# Reshaping a minibinder against an integrating conjugative element protein

The target, an integrating conjugative element protein from a Chromatiales bacterium, possibly one domain of it: MLWLWCVPLLAGGAYQGFSAPQITFPVETPGMQAAIGVIDRELAHPPLRSIAILGADDISVQWLKINRGYLKSLGAIGIVVNVESFEQLEILRSYSSIPLIALSGAWAIEHYGVVYPVLIDARAGRLRQ

The starting design, a 94-residue minibinder: MLSEEERRRREEEELRKEVEEFRKEVLKLGKEYLKELKEKYKSAKGGERSMTKYKMEVIEFAIEDLEEYGDEPDEGFKEYLEQLKKQIEEAKKQ

This is the structural model for those sequences.
């Protein structure tokens, strides 16, 4: 499995407030929504791994396509925080160079905001679209 | 000061024990569900096969995370375990 060589969400000993991966659908994150081009800032405490946060919307799809090479080079994992069905997720996964799993994004709101798509870029130490 | 430190240590140890017991419970539940999914996958076709494969991947990921989690007492991790258990139980009803 592709993410077996990535740092697990719980790695490092201390829990970081991630939601459990969801097995059933829909996966919803009230308060988070798709938007364009508003985020680019430095991270005070970059995580151990790069994380892409996205939804199942057209903006997220185009973003995955545009950033395909860079996301793969980072070894990033994608978190889909709003998706109605497995069929929808499967379509999104077909456009992705990185693993995508669905889980609620409540963990992200405080530190990373309410807008997606966004990259938590551990290599650059930045949060950006 | 000694009373405060002893109280804090006792509370931390109680949380650690509670979380460890719960982690073992959820691990067992997750492994049992994975076994069920592997059996279903043998005969699944089409969309059902794809969905079963995804569920296997999610559960395998969750099991690996739980096995690699450290021993630090953590209320947040307890909440994670509660969420995961609920997800598995809901999924088994389907």
């Amino acid at each position: 499995m592709l993410w077996l060589w990535c740092v697990p969400l719980l790695a490092g000993g201390a829990y970081q407030g991630f939601s459990a991966p969801q097995i059933t659908f829909p996966v919803e994150t009230p308060g988070m929504q798709a938007a364009i081009g508003v985020i680019d800032r430095e991270l005070a405490h970059p995580p151990l791994r790069s994380i892409a946060i996205l939804g199942a919307d057209d903006i997220s799809v185009q973003w995955l396509k545009i950033n395909r090479g860079y996301l793969k080079s980072l070894g990033a994992i994608g978190i889909v925080v709003n998706v109605e069905s497995f069929e929808q997720l499967e379509i999104l996964r077909s456009y992705s160079s990185i693993p995508l799993i669905a889980l609620s994004g409540a963990w992200a709101i405080e530190h990373y905001g309410v807008v997606y798509p966004v990259l938590i870029d551990a290599r650059a130490g930045r949060l950006r679209q | 000061m000694l009373s405060e430190e002893e109280r804090r240590r006792r509370e931390e140890e109680e949380l650690r024990k509670e979380v460890e017991e719960f982690r073992k419970e959820v691990l067992k539940l997750g492994k049992e569900y994975l076994k069920e999914l592997k059996e279903k996958y043998k005969s699944a076709k089409g969309g059902e096969r794809s969905m079963t494969k995804y569920k296997m991947e999610v559960i395998e990921f969750a099991i690996e995370d739980l096995e690699e989690y450290g021993d630090e007492p953590d209320e947040g991790f307890k909440e994670y375990l509660e969420q995961l258990k609920k997800q598995i139980e809901e999924a088994k009803k389907q």

The site combined a long loop near the target's N terminus with a helix bearing Phe86, Leu89 and Arg93. The binder's second helix placed Tyr54 against that helix and Glu57 beside Arg93, while its third helix followed the target loop from Tyr15 to Thr24. All structures and binding effects described here were computed, so however plausible, they remain unmeasured predictions.

Each variant was built on the best design so far and compared with it.

## The long target loop and the neighboring helix

The variant p.Glu68Tyr + p.Leu84Ile was predicted to destabilize the complex. The binder's Glu68 had grazed target Pro8, but the tyrosine found no lasting partner. Binder Ile84 brushed target Ala20 without keeping the leucine's light touch on Pro21. The binder also shifted, and its Tyr80 left target Ser19. Neither swap was kept.

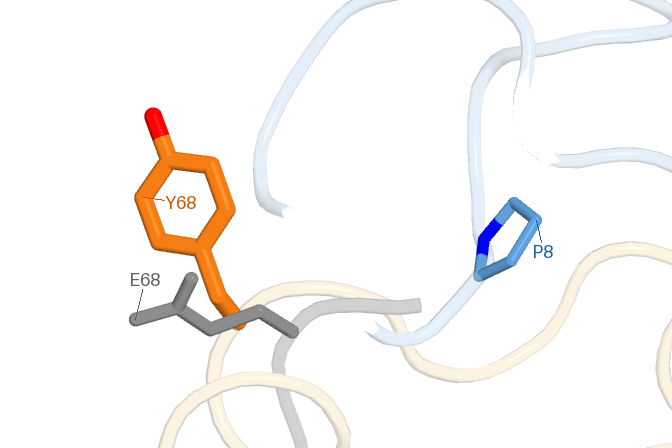
The p.Glu68Tyr swap near target Pro8, with the old side chain gray, the new one orange and target residues blue. Here and below, any dashes link polar atoms that lie close in one sampled model; only those that persist from model to model count as bonds in the text.

With p.Lys55Arg + p.Ala91Val, the modelled interaction was essentially unchanged. Both binder positions still lay against target Ile23, and the arginine added a hydrogen bond to its backbone. However, the salt bridge between binder Glu57 and target Arg93 disappeared, so gains and losses may have cancelled. The starting design stayed in place.

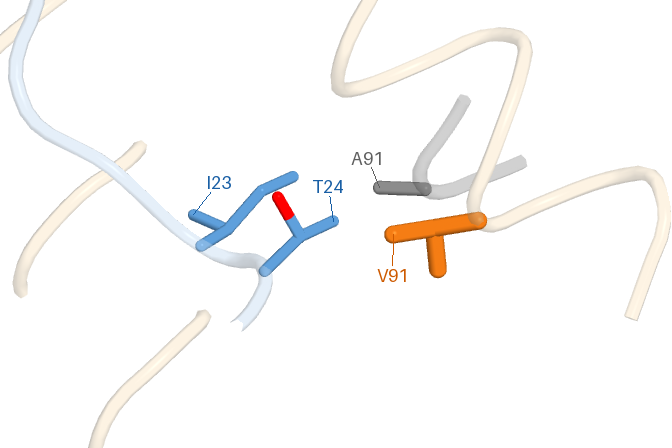
The p.Ala91Val swap beside target Ile23 and Thr24.

The combination p.Glu64Asp + p.Tyr69Trp + p.Leu84Ser was expected to reduce affinity. The binder's larger ring at 69 traded target Leu10 for Val7 and Ala11, its Ser84 met target Phe18, and position 64 remained unengaged. As the binder moved, its Tyr54 lost target Phe25 and its Tyr80 lost Ala20, losses the new contacts apparently did not repay.

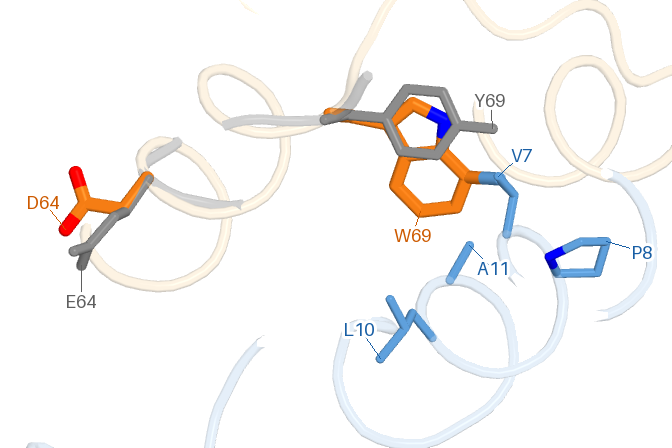
The p.Tyr69Trp and p.Glu64Asp swaps with target Val7, Pro8, Leu10 and Ala11, the old binder superposed on the new pose.

A weaker binder was expected from p.Ser3Glu + p.Ser50Glu + p.Phe77Met + p.Tyr80Lys. Binder Met77 gave up the phenylalanine's contacts with target Leu10 and Tyr15, while Lys80 kept target Tyr15 and Ala20 but lost Ser19 and Pro21. Flexible chains probably covered this loop less well than flat rings. Binder Glu50 also brought negative charge near target Glu90, and position 3 stayed off the interface.

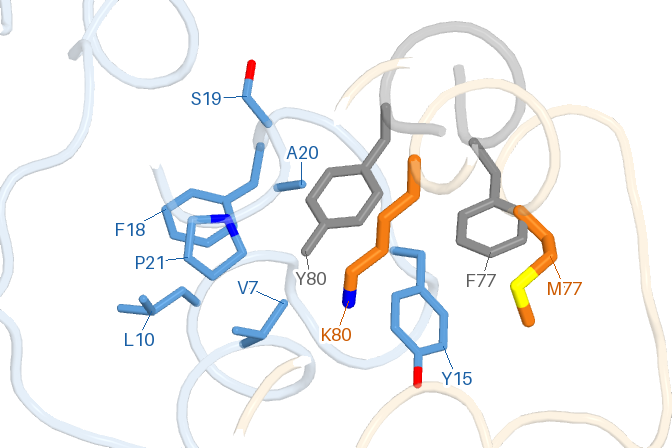
The p.Tyr80Lys and p.Phe77Met swaps among target Leu10, Tyr15 and Phe18 to Pro21.

The variant p.Tyr54Phe + p.Asp74Ser + p.Ile88Val was predicted to destabilize the complex severely, and could not be placed reliably on the target. The binder's Tyr54 had nestled among target Phe25, Phe86, Leu89 and Arg93 and hydrogen-bonded to the backbone of Ala102. Phenylalanine lacks the hydroxyl, making that bond a plausible casualty. Binder Asp74 had also contacted target Tyr15, and Ile88 had skimmed Ile23, so the cause was not isolated.

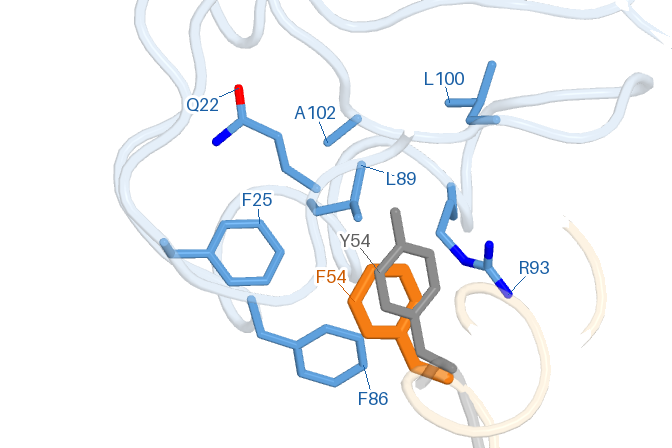
The p.Tyr54Phe swap, overlaid on the earlier pose, among target Phe25, Phe86, Leu89, Arg93 and Ala102.

## Around target Gly13, Tyr15 and Ile23

The modelled interaction got stronger with p.Asp65Gln + p.Glu72Asp + p.Phe77Tyr + p.Lys78Leu. Binder Glu72 had had no regular partner, whereas the shorter Asp72 lay against target Ala14 and hydrogen-bonded to the backbone of Tyr15. Binder Tyr77 kept target Tyr15, and Leu78 made no lasting contact. Binder Gln65 surrendered the aspartate's hold on target Pro8 to Leu10, merely grazing Leu9. Elsewhere, binder Tyr69 reached target Ala14 and Tyr54 reached Ile101. Engaging the loop around Tyr15 may have outweighed the losses, and all four swaps were carried forward.

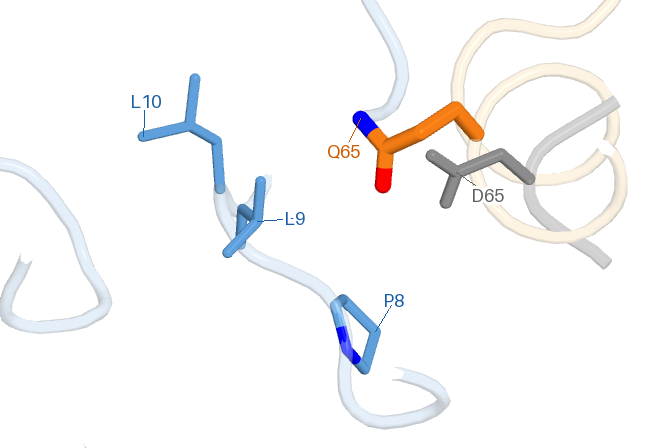
The p.Asp65Gln swap beside target Pro8, Leu9 and Leu10.

The swaps p.Gln65Glu + p.Asp72Lys + p.Gln87Val were expected to yield a weaker binder. Binder Glu65 picked up target Leu10, but Lys72 lost both Ala14 and the hydrogen bond to Tyr15. Unlike aspartate, a lysine side chain cannot accept a hydrogen bond from a backbone amide. Binder Val87 still touched target Ile23 but lost the glutamine's bond to its backbone and contact with Gln22. The binder shifted, and its Tyr69 left target Ala14.

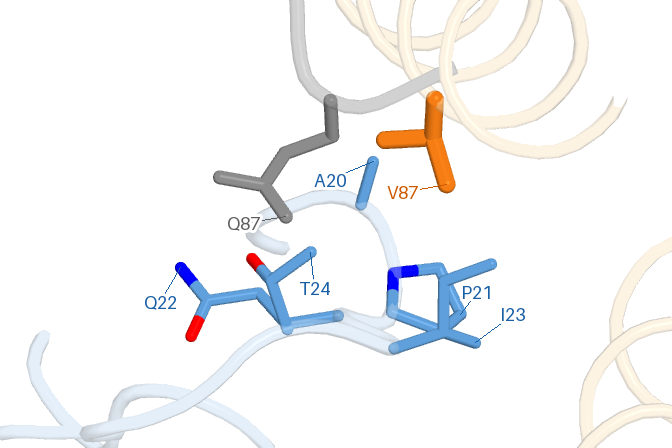
The p.Gln87Val swap along target Ala20 to Thr24.

Together, p.Glu68Tyr + p.Gln87Val were predicted to stabilize the complex. Binder Glu68 had by now rested on target Gly13 alone. The tyrosine covered Gly12, Gly13 and Leu48, and its backbone hydrogen-bonded to that of Gly13. Glycines leave the main chain exposed, offering a good surface for a flat ring. Binder Val87 again lost the glutamine's hydrogen bond, but binder Tyr54 gained one to the backbone of target Gln22.

Both swaps were retained. Each had appeared earlier in an unfavorable variant, which suggested that their value depended on the surrounding residues and the binder's position.

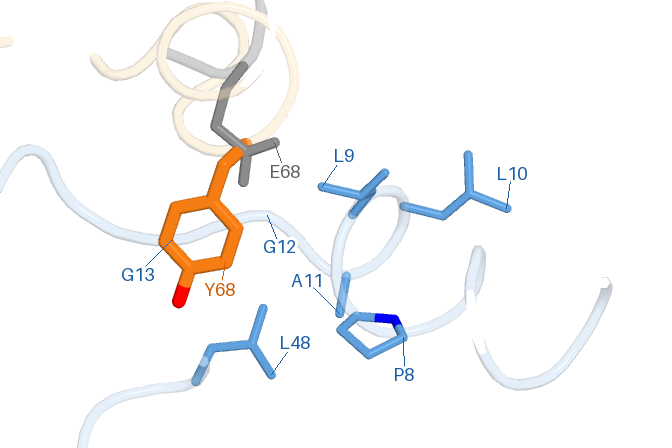
The p.Glu68Tyr swap with target Pro8 to Gly13 and Leu48.

## The surface around target Phe18 and Pro21

The pair p.Gln65Phe + p.Gln83Trp was expected to reduce affinity sharply. The binder's two glutamines had only brushed target Phe18 and Ala20, respectively. Its Trp83 reached target Gln22, but Phe65 found nothing to settle against. The binder moved, its Tyr68 lost the backbone bond to target Gly13, and its Tyr69 left Tyr15. The added bulk may have disturbed the existing fit.

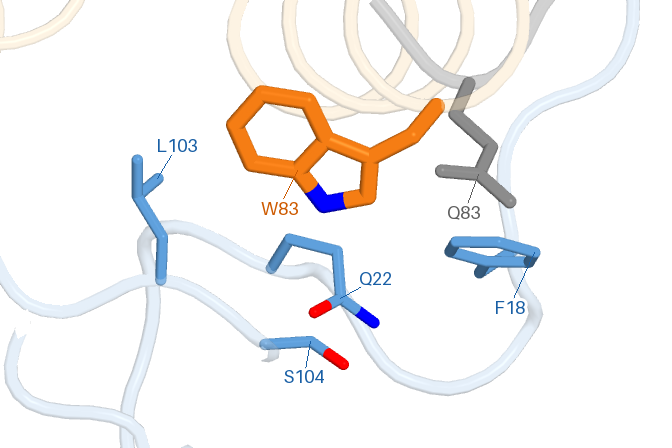
The p.Gln83Trp swap near target Phe18, Gln22, Leu103 and Ser104, the old binder superposed on the new pose.

A stronger binder was expected from p.Phe22Leu + p.Leu84Ile + p.Lys85Phe. Binder Leu84 had rested on target Pro21, and the isoleucine covered Ala20 as well, its branched shape perhaps suiting this small nonpolar patch. Binder Gln94 gained a hydrogen bond to the backbone of target Ile23. Binder positions 22 and 85 had no regular target contact before or after, so any contribution was probably indirect. The isoleucine had not achieved this fit in the starting background, again pointing to context. This variant became the best design so far.

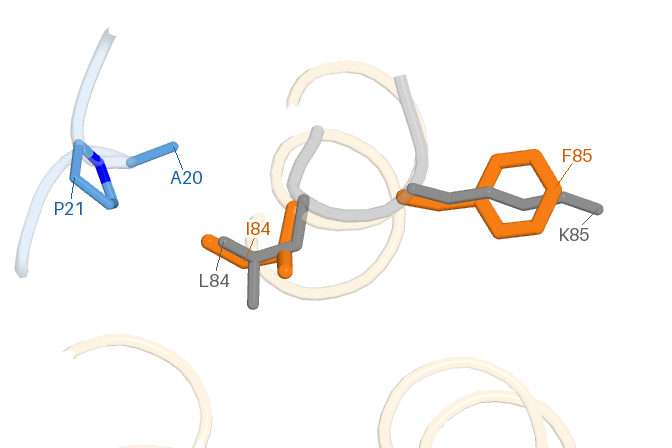
The p.Leu84Ile and p.Lys85Phe swaps, with target Ala20 and Pro21.

The modelled interaction became much weaker with p.Phe61Leu + p.Gln65Tyr + p.Glu67Gln. Binder Phe61 had sat in a hydrophobic patch of target Phe18, Pro21, Ile77 and Leu103. The leucine exchanged Phe18 and Leu103 for Leu10 and Ile101. Binder Tyr65 kept target Phe18 and added Leu9, while position 67 remained unengaged. The binder shifted, costing its Tyr54 the contact with target Phe25 and its Tyr68 the bond to Gly13. New local contacts apparently mattered less than the fit at both ends of the helix.

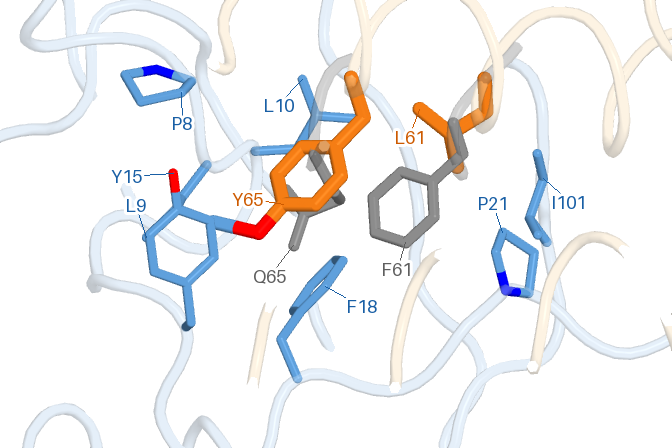
The p.Phe61Leu and p.Gln65Tyr swaps among target Leu9, Leu10, Phe18, Pro21 and Ile101.

The variant p.Arg23Lys + p.Ser50Asp + p.Tyr80Ser was predicted to destabilize the complex greatly. Binder Tyr80 had spanned target Tyr15, Phe18, Ser19 and Ala20, whereas the small serine only skimmed Ser19. Binder Asp50 kept its neighbors but set a negative charge beside target Glu90, and binder position 23 stayed out of contact. Lost packing and repulsion could both have contributed as the binder slid and its Tyr68 lost the bond to target Gly13.

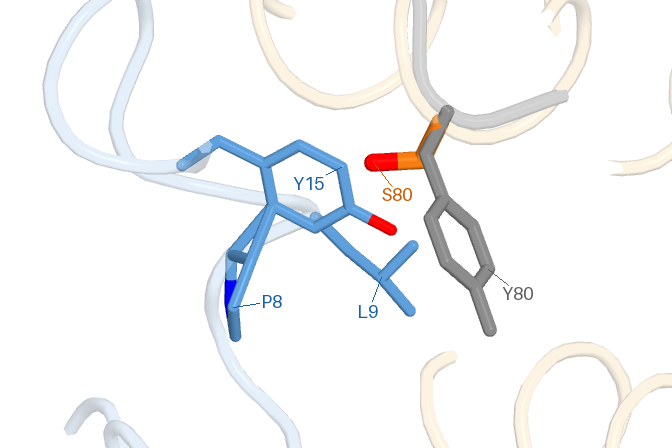
The p.Tyr80Ser swap with target Pro8, Leu9 and Tyr15, the old binder superposed on the new pose.

## Target Arg93 and the length of the loop

A far weaker binder was expected from p.Tyr54Lys + p.Tyr68Ser + p.Asp72Glu + p.Tyr80Phe, for which no dependable binding arrangement emerged. The binder's Tyr54 had bonded to the backbones of target Gln22 and Ala102 from within a largely hydrophobic pocket. Lysine would put a positive charge there, close to target Arg93. The other swaps altered binder residues that had held target Gly13, Tyr15 and Phe18, so blame could not be assigned to one position.

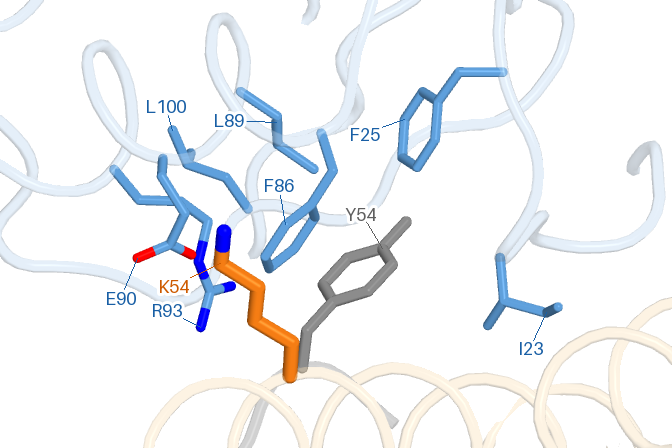
The p.Tyr54Lys swap, overlaid on the earlier pose, among target Ile23, Phe25, Phe86, Leu89 and Arg93.

The set p.Arg23Asn + p.Glu57Leu + p.Gln65Gly + p.Glu90Val was expected to reduce affinity substantially. Binder Leu57 reached target Pro99 and Ile101 but could not replace the glutamate's salt bridge with Arg93. Binder Gly65 lost target Phe18, and glycine also tends to loosen helices. The binder's Val90 settled on target Ile23, while its position 23 remained uninvolved. With the binder displaced, a further salt bridge, between its Glu64 and target Arg49, was lost.

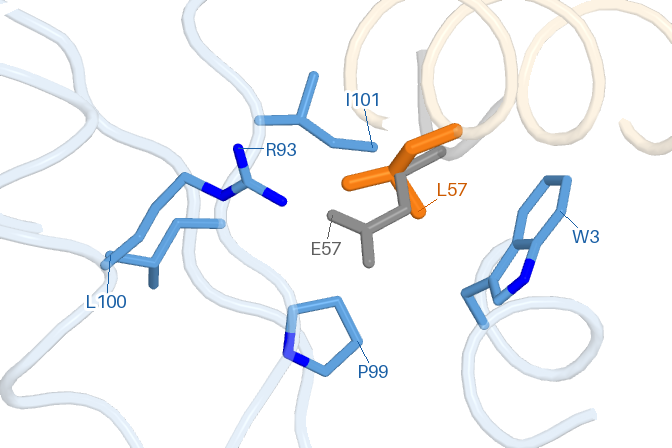
The p.Glu57Leu swap near target Trp3, Arg93 and Pro99 to Ile101.

Shortening three side chains through p.Glu57Asp + p.Glu67Asp + p.Ile84Val weakened the modelled interaction. Binder Asp57 preserved the salt bridge with target Arg93, and position 67 still had no partner. The clearer change was at binder Val84, which lost target Pro21 and only brushed Ala20, suggesting that it was too short for the patch. Binder Gln94 also lost its bond to target Ile23.

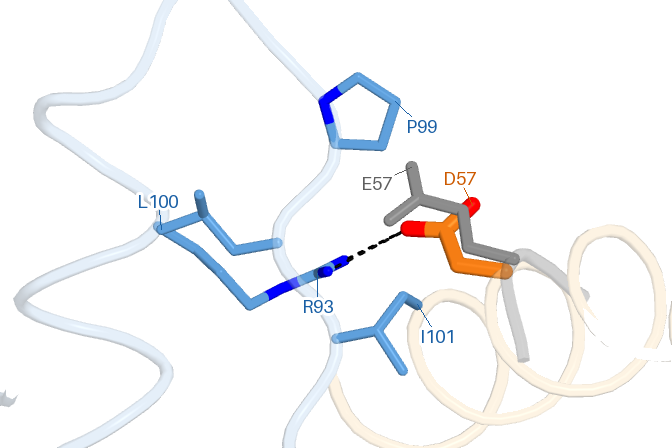
The p.Glu57Asp swap beside target Arg93 and Pro99 to Ile101.

The variant p.Glu67Pro + p.Tyr80Ile was predicted to be strongly destabilizing for the complex. Binder Ile80 retained only target Tyr15 from the tyrosine's broad footprint. Binder position 67 made no lasting contact either way, but a proline there could distort the helix immediately before Tyr68. Consistent with either effect, the binder moved, its Tyr68 lost the bond to target Gly13, and its Phe61 left Phe18.

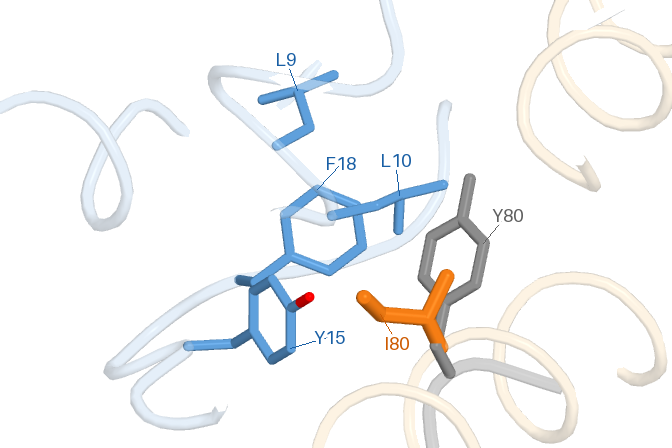
The p.Tyr80Ile swap with target Leu9, Leu10, Tyr15 and Phe18, the old binder superposed on the new pose.

Reduced affinity was expected for p.Tyr68Asp + p.Ile84Ala + p.Glu90Lys. Binder Asp68 just grazed target Gly13, giving up Gly12, Leu48 and the backbone bond. Binder Ala84 kept target Pro21 but lost Ala20, and the binder's Lys90 lost the glutamate's faint contacts with Ile23 and Thr24. Binder Ala62 and Tyr80 closed in on target Pro21, apparently without making up for the missing surface.

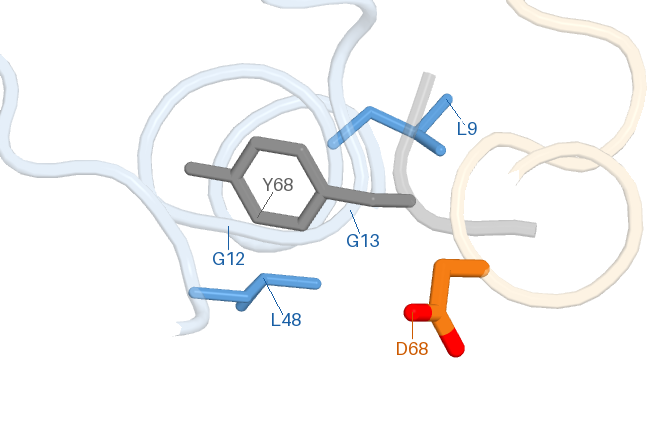
The p.Tyr68Asp swap near target Leu9, Gly12, Gly13 and Leu48.

With p.Glu57Arg + p.Asp74Pro, the modelled interaction got far weaker. Binder Arg57 placed a positive charge next to target Arg93, probably turning attraction into repulsion. Binder Pro74 sat more firmly on target Tyr15 than the aspartate had, though it may also have reshaped its own loop. The binder shifted, with its Phe61 losing target Phe18 and its Tyr68 losing Gly12 and the bond to Gly13.

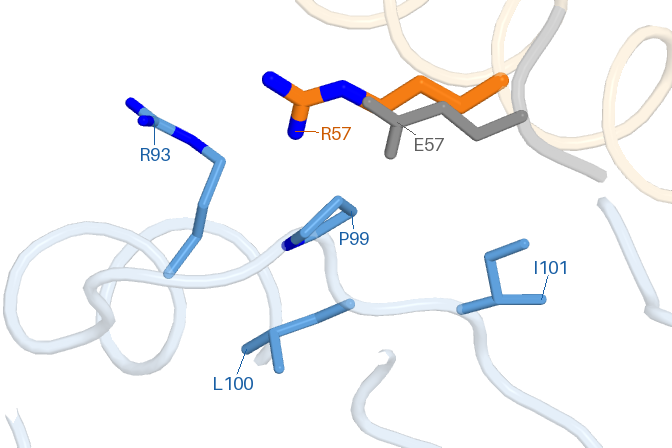
The p.Glu57Arg swap beside target Arg93 and Pro99 to Ile101.

The pair p.Gly76Leu + p.Tyr80Ser was expected to give a much weaker binder. Binder Leu76 lost the glycine's light contact with target Tyr15. Binder Ser80 formed a hydrogen bond to the backbone of target Phe18 but gave up the ring's packing, seemingly a poor exchange. The binder moved, and its Tyr54 came away from target Phe25 and Arg93.

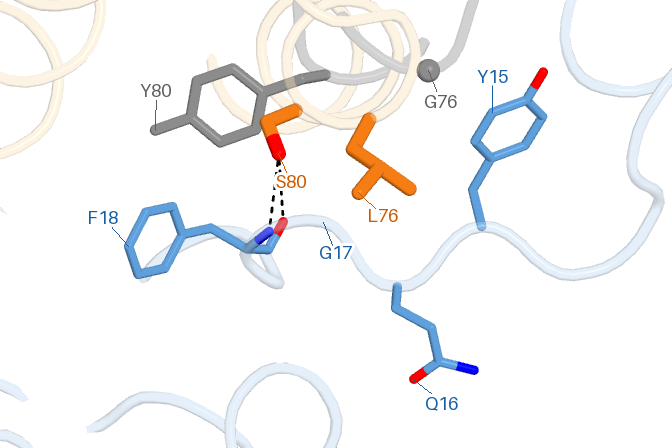
The p.Tyr80Ser and p.Gly76Leu swaps along target Tyr15 to Phe18, the old binder superposed on the new pose.

## The whole interface

The best design overall carried p.Phe22Leu + p.Asp65Gln + p.Glu68Tyr + p.Glu72Asp + p.Phe77Tyr + p.Lys78Leu + p.Leu84Ile + p.Lys85Phe + p.Gln87Val. It was expected to be a far stronger binder than the starting design, and its interface was predicted with confidence.

Its sequence: MLSEEERRRREEEELRKEVEELRKEVLKLGKEYLKELKEKYKSAKGGERSMTKYKMEVIEFAIEQLEYYGDDPDEGYLEYLEQIFKVIEEAKKQ

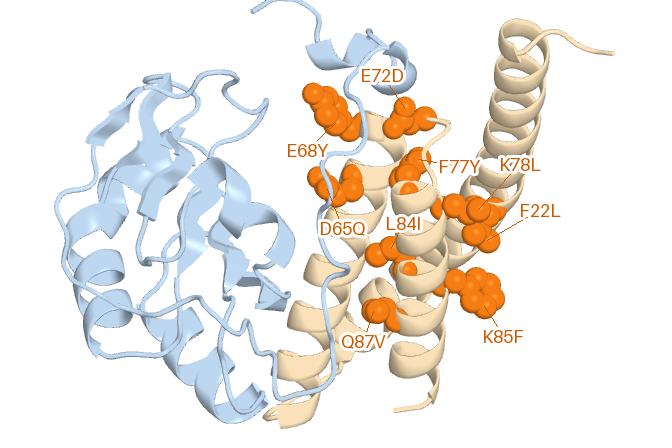
The whole final complex, with the target pale blue, the binder pale orange and side chains that differ from the start as orange spheres.

Because swaps always came in groups, the preferences at individual positions were inferences. The predictions favored aromatic side chains spread along the binder: Tyr54 in the pocket by target Phe25 and Phe86, its hydroxyl available to the target backbone; Phe61 on target Phe18 and Pro21; Tyr68 over target Gly12 and Gly13; and Tyr77 and Tyr80 against the loop from target Tyr15 onward. They also favored binder Ile84 on target Ala20 and Pro21, a short acid at binder 72 for the backbone of target Tyr15, and binder Glu57 and Glu64 opposite target Arg93 and Arg49.

The predictions weighed against replacing the binder's rings with small or flexible side chains, shrinking Ile84, or putting a bulky ring or glycine at 65. They likewise disfavored proline at binder 67, an acid at binder 50 beside target Glu90, and a neutral or positive residue at binder 57 facing target Arg93.